# Changing an antibody against a CENP-V/GFA domain protein

The target was a CENP-V/GFA domain-containing protein from Pseudomonadota. The site combined a hydrophobic patch, largely on strands, with an acidic edge and neighbouring loops.

Target sequence: MNPDIKEASGACHCGTVRFRVKLSDGLHSARRCTCSYCRMRGAVAVSADLDGLEILEGEDALTLYTFNTGTAKHFFCSKCGIYTFHQRRSNPRQFGVNAACLEGVSPFDFKVIPINDGINHPSDNPDQTGSCIIGYLYYKSETT

Starting antibody Fv: VH: QVQLQESGPGLVKPSQTLSLTCSFSGFSKRTRLIFWGWIRQPSGKGLEWLAYIFPGGETLYNPSLKSRLTISKDTSKNQVSLKITSVTAADTAVYFCARATISTFDYWGQGTLVTVSS VL: DIQMTQSTSSLSASVGDRVTITCRASQRISEALAWYQQKPGKAVKLLIYYAEKLYSGVPSRFSGSGSGTDYTLTISSLQQEDFATYFCQQMLDMPPTFGQGTKLEIK

Backbone model:
């Protein structure tokens, strides 16, 4: 896994939705979030530029989910149910992208994944960008 | 080149249903995530968003008009349609269709005037 | 709903002037703000998105700035074709909402 990649291709599990992203900070932005929706889907997300998302195939299979104010816009494949990407609530200039959808990327290759506070969200406190991390998940392989 | 054009009845009587169609062309398959919207502008007033329709068929409506609005699309004809039921004089406006991205309306039609009058 | 306010409804200026148009949101919108140009009988044009990004094909004399609740559109050297109505729009929360517009007129 090359954590400094700048662009990546991705797909849902069934391959119907195919896309390309321009990553804002390679794979270094990998994280999870505690907000009510994010905790249920359990995905590791990475950040991509708002202008850097291209839909290559399967636009008609992308299903939108929104809740509350509709600030975040979440997309998943209608055929296989896999979350692909979402417009971020915490930084609307960016998409969050399911790292597991990216070619050559496994969420289990991340040794440490920060957990962002989705309950006390930075958009509710404009000065709290760095204070949003409330914990970490660690991966330890049994084979080492 | 992206082109959008509204088509509508011009004049509608009160209590009837207003039907609008937007025809679009010139879109590349390899484009940003896009969806379609309708916006209206009553004479001498501001712009009011009415509805979105997303590629997967999901719809979102302005809550103040939600019970009266239906947006639909026909991908085979490159068309998006809007219906407004039970119209009154307050529905007199120029109606625009527009292409939306997640943050902006990047292409608009020229608008079509609809007058609600007996 | 997030209300967008353009306190100036019309503004008079001459070709070559530097013009600033303002827009205020009723709450913070995280720079999710666009600027549009509307001319009679013509399609509305997107100028600026995400407060400061210039849309493709828009002349560089247009610029946007702002944060929090206060945003501005600036035309650095006004041209004859720039006389139009300008309005802002937030796209942070549903529903998307627009300012009332500022009409830029020849002095």
């Amino acid at each position: 896994m090359n954590p400094d990649i700048k662009e990546a291709s991705g797909a849902c599990h069934c391959g119907t939705v195919r896309f390309r992203v321009k990553l804002s900070d390679g794979l270094h932005s990998a994280r999870r979030c505690t907000c009510s929706y994010c905790r249920m889907r359990g995905a590791v997300a990475v950040s991509a530029d708002l202008d850097g998302l291209e839909i290559l195939e399967g636009e008609d299979a992308l299903t939108l989910y929104t809740f509350n104010t509709g600030t975040a816009k979440h997309f998943f494949c209608s055929k296989c149910g896999i979350y692909t990407f979402h417009q971020r609530r915490s930084n609307p200039r960016q998409f969050g992208v399911n790292a597991a959808c990216l070619e050559g990327v496994s969420p289990f290759d991340f040794k440490v994944i920060p957990i962002n506070d989705g309950i006390n969200h930075p958009s509710d406190n404009p000065d709290q960008t760095g204070s949003c991390i409330i914990g970490y998940l660690y991966y330890k392989s049994e084979t080492t | 080149q992206v082109q959008l054009q509204e088509s509508g009845p011009g004049l509608v009587k009160p209590s009837q249903t207003l039907s609008l169609t937007c025809s679009f062309s010139g879109f590349s398959k390899r484009t940003r995530l896009i969806f379609w919207g309708w916006i209206r502008q009553p004479s001498g007033k501001g712009l009011e968003w009415l509805a979105y329709i997303f590629p997967g068929g999901e719809t979102l409506y302005n809550p103040s008009l939600k019970s009266r609005l239906t947006i639909s699309k026909d991908t085979s004809k490159n068309q998006v349609s809007l219906k407004i039921t039970s119209v009154t004089a307050a529905d007199t406006a120029v109606y625009f269709c527009a292409r939306a991205t997640i943050s902006t309306f990047d292409y608009w039609g020229q608008g079509t005037l609809v007058t609600v009058s007996s | 709903d997030i209300q967008m306010t353009q306190s100036t409804s019309s503004l008079s200026a001459s070709v070559g002037d530097r013009v600033t148009i303002t827009c205020r949101a009723s709450q913070r919108i995280s720079e999710a703000l666009a600027w549009y140009q509307q001319k009679p009988g013509k399609a509305v044009k997107l100028l600026i998105y995400y407060a400061e990004k210039l849309y493709s094909g828009v002349p560089s004399r247009f610029s946007g700035s702002g944060s929090g609740t206060d945003y501005t559109l600036t035309i650095s050297s006004l041209q004859q074709e720039d006389f139009a109505t300008y309005f802002c729009q937030q796209m942070l929360d549903m529903p998307p909402t627009f300012g009332q517009g500022t009409k830029l007129e020849i002095k």

All structures and binding outcomes here were computed, and none was measured in an experiment. Antibody residues carry HC (heavy chain) or LC (light chain), and residues without a prefix belong to the target. Numbering is sequential along each chain. Each mutant was made from the best design so far, the incumbent, and compared with it.

## HC G56L + LC L92F

HC Gly56 grazed Glu59, Asp60 and Leu62, while LC Leu92 rested on Thr71 and Pro92. Predicted affinity after these changes fell sharply. No reliable pose emerged, so contacts could not explain why.

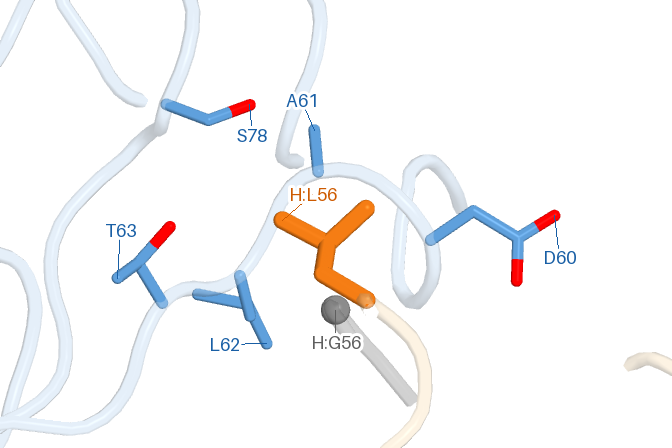
HC G56L near Asp60, Leu62 and Thr63, with the old residue gray, the new one orange and the target's residues blue. Here and below, any dashes link polar atoms that lie close in one sampled model; the discussion ignores those that don't recur across predictions.

## HC T31F + LC E31L

HC Thr31 shared a backbone hydrogen bond with Ile55, and LC Glu31 brushed Arg93. In this binder, the pair reduced predicted binding. The phenylalanine only skimmed Leu53 and Glu54, and the backbone bond disappeared, as did a salt bridge from LC Lys53 to Asp51. Either loss may have mattered.

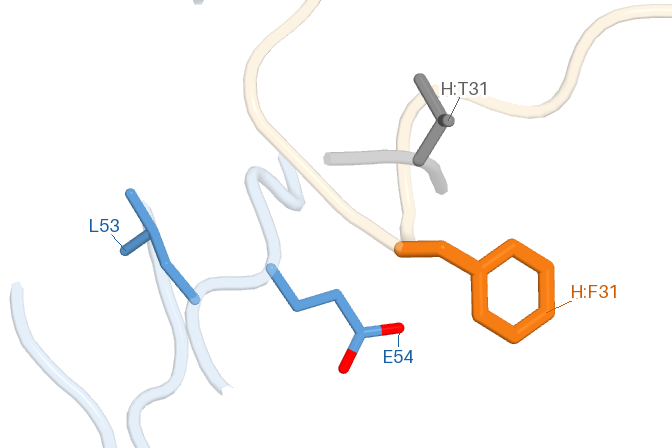
HC T31F beside Leu53 and Glu54.

## HC T31R + HC E58Q

HC Thr31 held the Ile55 backbone, and HC Glu58 lay against Thr63. Together, these changes appeared to favor modelled binding strongly, and the mutant became the incumbent.

The arginine kept the backbone bond and laid its long side chain along Glu54 and Leu56. The glutamine hydrogen-bonded to the Leu64 backbone. Both changes also made the antibody more positive, which plausibly suited the acidic edge.

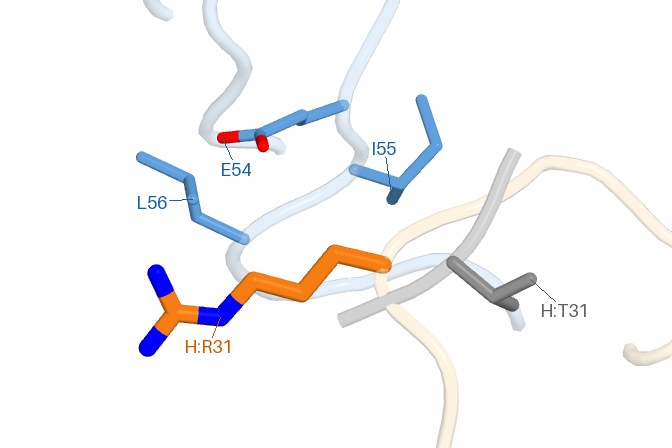
HC T31R with Glu54, Ile55 and Leu56.

## HC L60F + LC L92Y

HC Leu60 scarcely reached Leu64. LC Leu92 touched Thr71 and Pro92, its backbone bonded to Lys73. Predicted affinity improved, and both changes were carried forward.

The phenylalanine settled against Leu64. The tyrosine kept the old contacts and added packing and a hydrogen bond to Arg89, the latter with its backbone. The rings probably spanned gaps that leucine could not.

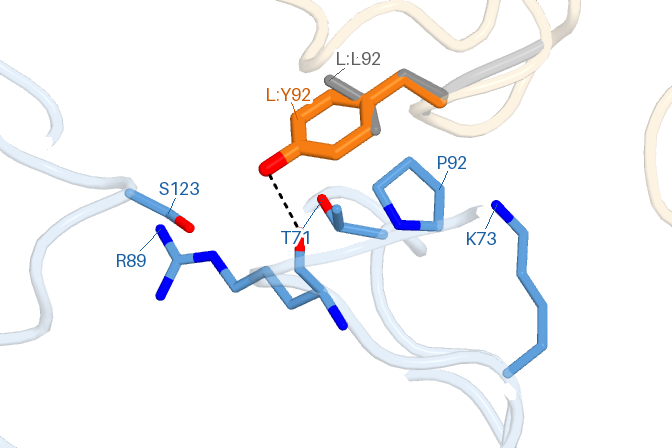
LC L92Y among Thr71, Lys73, Arg89 and Pro92.

## HC I102K + LC M94Q

HC Ile102, in CDR-H3, sat in a pocket formed by Leu50, Lys73, Phe75, Gln87 and Phe95. LC Met94 touched Gly70 and shared a backbone bond with Thr69. The pair greatly reduced predicted binding.

The lysine formed a salt bridge with Asp51 but kept only Leu50 from the pocket, while the glutamine preserved the Thr69 bond. A salt bridge was probably poor compensation for lost hydrophobic packing.

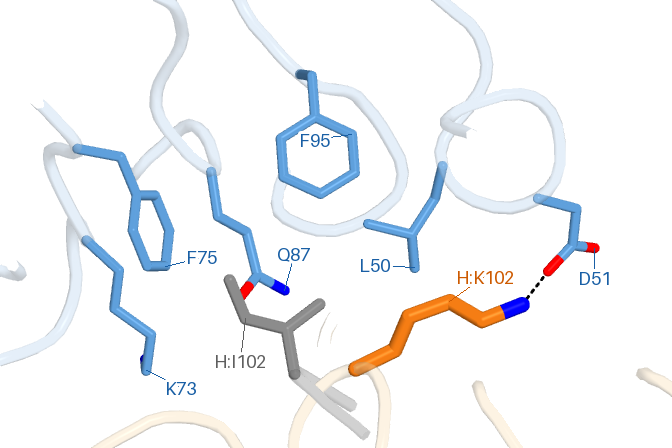
HC I102K with Leu50, Asp51, Phe75 and Phe95.

## LC S30D + LC Y49V + LC Y50R + LC Y92N

LC Ser30 touched Pro92, LC Tyr49 bonded to Asp51, LC Tyr50 lay on Leu50 and Arg93, and LC Tyr92 spanned Thr71, Arg89 and Pro92. As a set, the changes appeared to disfavor modelled binding strongly.

The aspartate, valine and asparagine made little or no contact. The arginine paired with Asp51 but sat close to the positive Arg93. Lost aromatic packing and charge repulsion were both plausible causes.

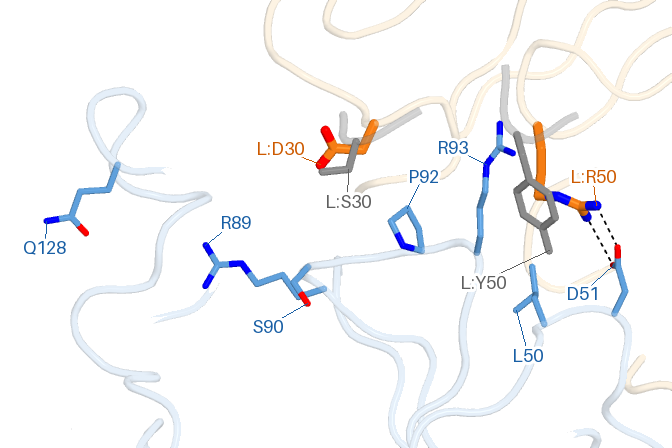
LC Y50R and LC S30D near Asp51, Pro92 and Arg93.

## HC P55V + HC G56V

HC Pro55 rested on Glu59, and HC Gly56 lightly touched Glu59 and Asp60. Predicted affinity dropped. The valines packed against those same acids, though the bond from LC Tyr92 to Lys73 was lost. Proline and glycine often shape turns, so two branched side chains may have strained CDR-H2.

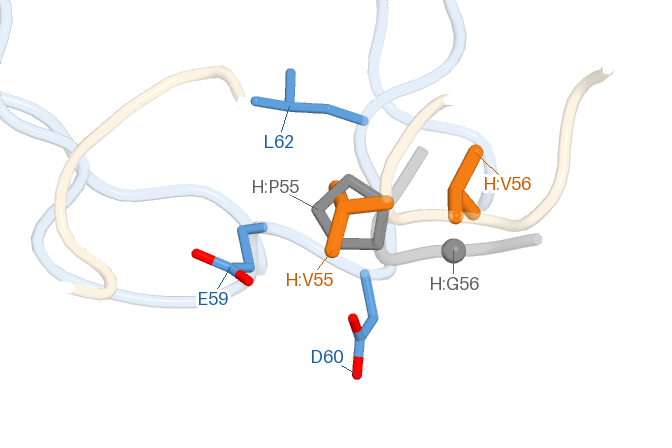
HC P55V and HC G56V beside Glu59, Asp60 and Leu62.

## HC R31T + HC G56N + LC S30Y + LC D93R

HC Arg31 ran along Glu54 to Leu56, and HC Gly56 skimmed Glu59 and Asp60. LC Ser30 met Pro92, and LC Asp93 engaged Thr69 and Thr71. In this binder, the combination weakened predicted binding.

New hydrogen bonds linked HC Asn56 to Leu62 and Thr63, LC Tyr30 to Pro122 and Ser123, and LC Arg93 to Thr69. However, HC Thr31 lost the arginine's packing and its Ile55 bond, which may have outweighed those gains.

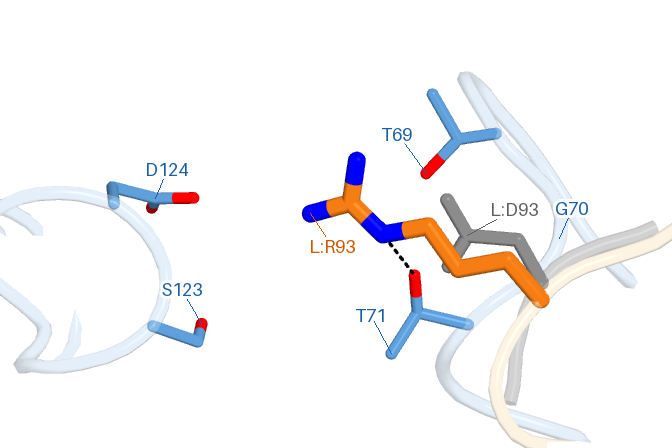
LC D93R with Thr69, Gly70 and Thr71.

## HC G56S + HC I102L + LC S30N + LC P96A

HC Gly56 bordered the acidic edge, HC Ile102 occupied the pocket, LC Ser30 touched Pro92, and LC Pro96 had no stable contact. Taken together, the changes appeared to favor modelled binding, giving a new incumbent.

The leucine kept every pocket contact except Lys73, and its backbone bonded to Gln87. The asparagine added a hydrogen bond to the Arg89 backbone, while the serine and alanine made little or no contact. The new bonds may have helped, but no change was tested alone.

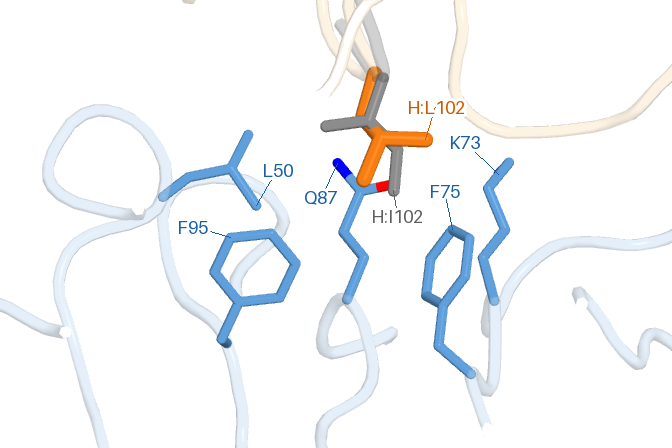
HC I102L among Leu50, Phe75, Gln87 and Phe95.

## HC Q58Y + HC L102F

HC Gln58 touched Thr63 and bonded to the Leu64 backbone, while HC Leu102 filled the pocket. Predicted affinity fell steeply. Both rings found packing partners, but the hydrogen bonds to Leu64 and Gln87 vanished, and LC Tyr50 let go of Asp51. The extra bulk may have displaced these polar contacts.

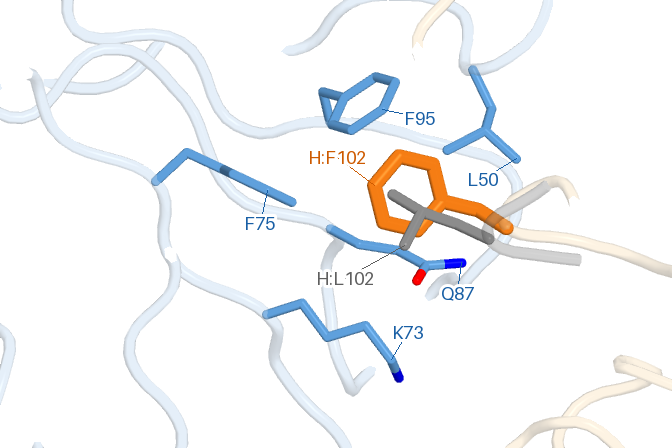
HC L102F with Leu50, Lys73, Phe75, Gln87 and Phe95.

## HC F54M + LC K53N

HC Phe54 lay on Leu64 and Phe75, and LC Lys53 formed a salt bridge with Asp51. The pair reduced predicted binding. The methionine retained both partners, but the asparagine had none, and LC Tyr50 also lost Asp51. Releasing that acid was a likely cost.

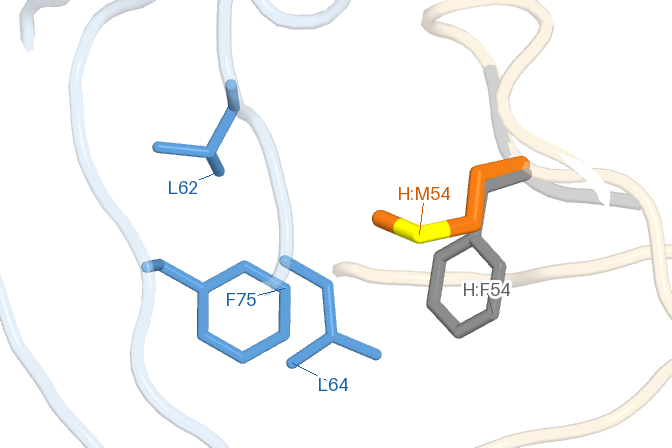
HC F54M near Leu62, Leu64 and Phe75.

## HC Q58M + LC K53Q

HC Gln58 held the Leu64 backbone, and LC Lys53 paired with Asp51. Together, the changes appeared to disfavor modelled binding. The methionine packed on Thr63 and Leu64 without the hydrogen bond, and LC Gln53 traded the salt bridge for a hydrogen bond to Arg93. Similar length apparently could not substitute for matching polar groups.

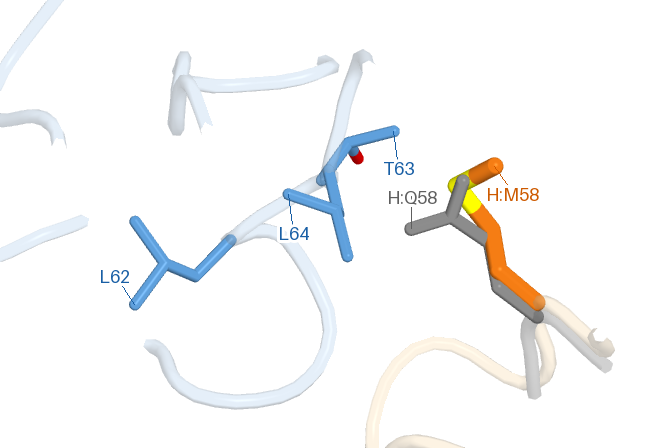
HC Q58M beside Leu62, Thr63 and Leu64.

## HC R31A + HC Q58Y + HC L102T + LC M94N

HC Arg31 engaged Ile55 and Leu56, HC Gln58 held Thr63 and Leu64, HC Leu102 sat in the pocket, and LC Met94 bonded to Thr69. Predicted affinity was greatly reduced.

The alanine and asparagine kept only backbone bonds, and the tyrosine touched Leu64 without bonding to it. The threonine hydrogen-bonded to Gln87 but gave up the pocket packing, probably because it was too small and polar.

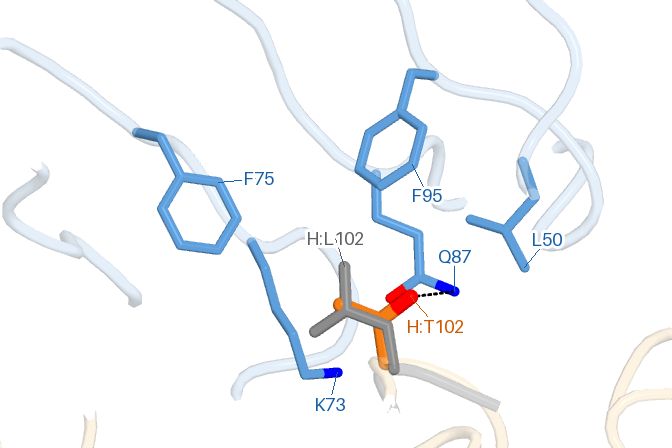
HC L102T among Leu50, Phe75, Gln87 and Phe95.

## HC L102E + LC Y50H

HC Leu102 occupied the pocket, and LC Tyr50 contacted Leu50, Asp51 and Arg93. In this binder, the pair lowered predicted binding. The glutamate kept most pocket contacts but lost Phe75, and the histidine retained only Arg93. Placing a charge among hydrophobic residues and shrinking the ring could each have hurt.

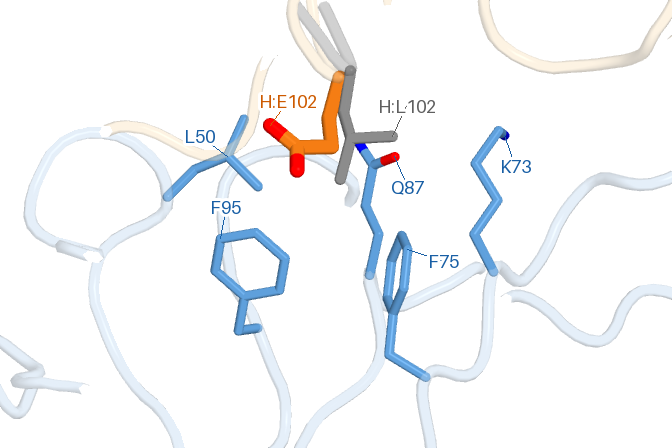
HC L102E with Leu50, Phe75, Gln87 and Phe95.

## HC F54L + HC P55G

HC Phe54 covered Leu64 and Phe75, and HC Pro55 leaned on Glu59. As a pair, the changes appeared to disfavor modelled binding. The leucine reached only Leu64, the glycine hardly met the target, and LC Tyr50 lost its bonds to Asp51 and Arg93. A smaller, more flexible loop probably fitted less snugly.

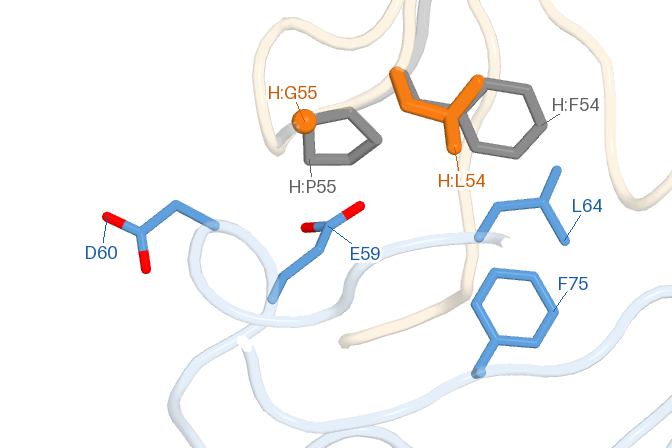
HC F54L and HC P55G near Glu59, Asp60, Leu64 and Phe75.

## HC L33Y + LC M94Q

HC Leu33 touched Leu53 and Phe75, and LC Met94 shared its backbone bond with Thr69. Predicted affinity was essentially unchanged, so the incumbent stayed.

The tyrosine packed against Ile55, Leu62 and Phe75, but HC Phe54 lost Phe75, perhaps cancelling any gain. The glutamine kept the Thr69 bond. Its tolerance here suggested that HC I102K had driven the earlier drop with LC M94Q.

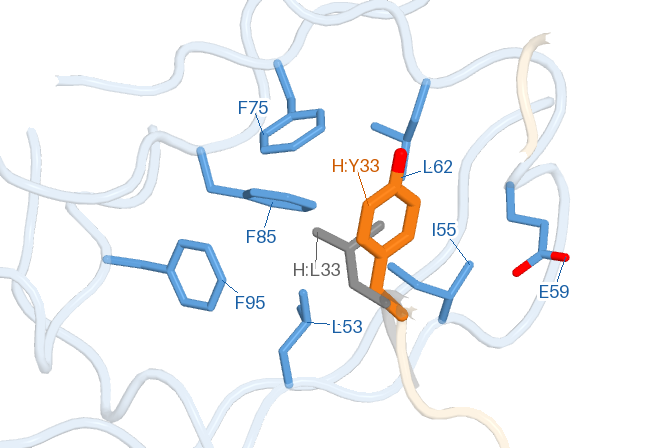
HC L33Y with Leu53, Ile55, Leu62 and Phe75.

## The final design

The best design was the mutant that added HC G56S + HC I102L + LC S30N + LC P96A to the earlier HC T31R + HC E58Q and HC L60F + LC L92Y. It was predicted to bind far better than the start, with a confidently modelled interface.

Final sequence: VH: QVQLQESGPGLVKPSQTLSLTCSFSGFSKRRRLIFWGWIRQPSGKGLEWLAYIFPSGQTFYNPSLKSRLTISKDTSKNQVSLKITSVTAADTAVYFCARATLSTFDYWGQGTLVTVSS VL: DIQMTQSTSSLSASVGDRVTITCRASQRINEALAWYQQKPGKAVKLLIYYAEKLYSGVPSRFSGSGSGTDYTLTISSLQQEDFATYFCQQMYDMPATFGQGTKLEIK

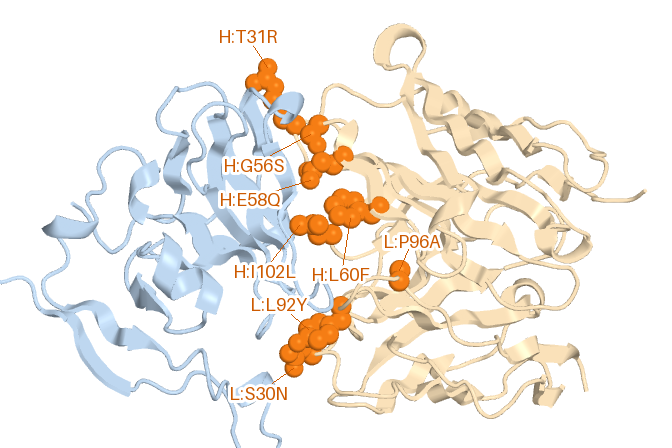
The final complex, with the target pale blue, the antibody pale orange and the changed side chains as orange spheres.

## What this target wants

Because changes always came in groups, preferences at single positions remained inferences. At the centre, the predictions favored a medium aliphatic side chain at HC 102 for the pocket around Phe75 and Phe95, with aromatic rings at HC 54 and HC 60 over Leu64. Along the strands, they favored HC Arg31 and HC Gln58, which combined packing with hydrogen bonds to the target's backbone.

On the light chain, they favored LC Tyr92 and LC Asn30 against Arg89 and Pro92, with LC Tyr50 and LC Lys53 holding Asp51.

They argued against charged, small polar or aromatic residues at HC 102, anything larger than serine at HC 56, replacing HC Pro55, and giving up the bonds to Ile55, Leu64 or Asp51 for new contacts elsewhere.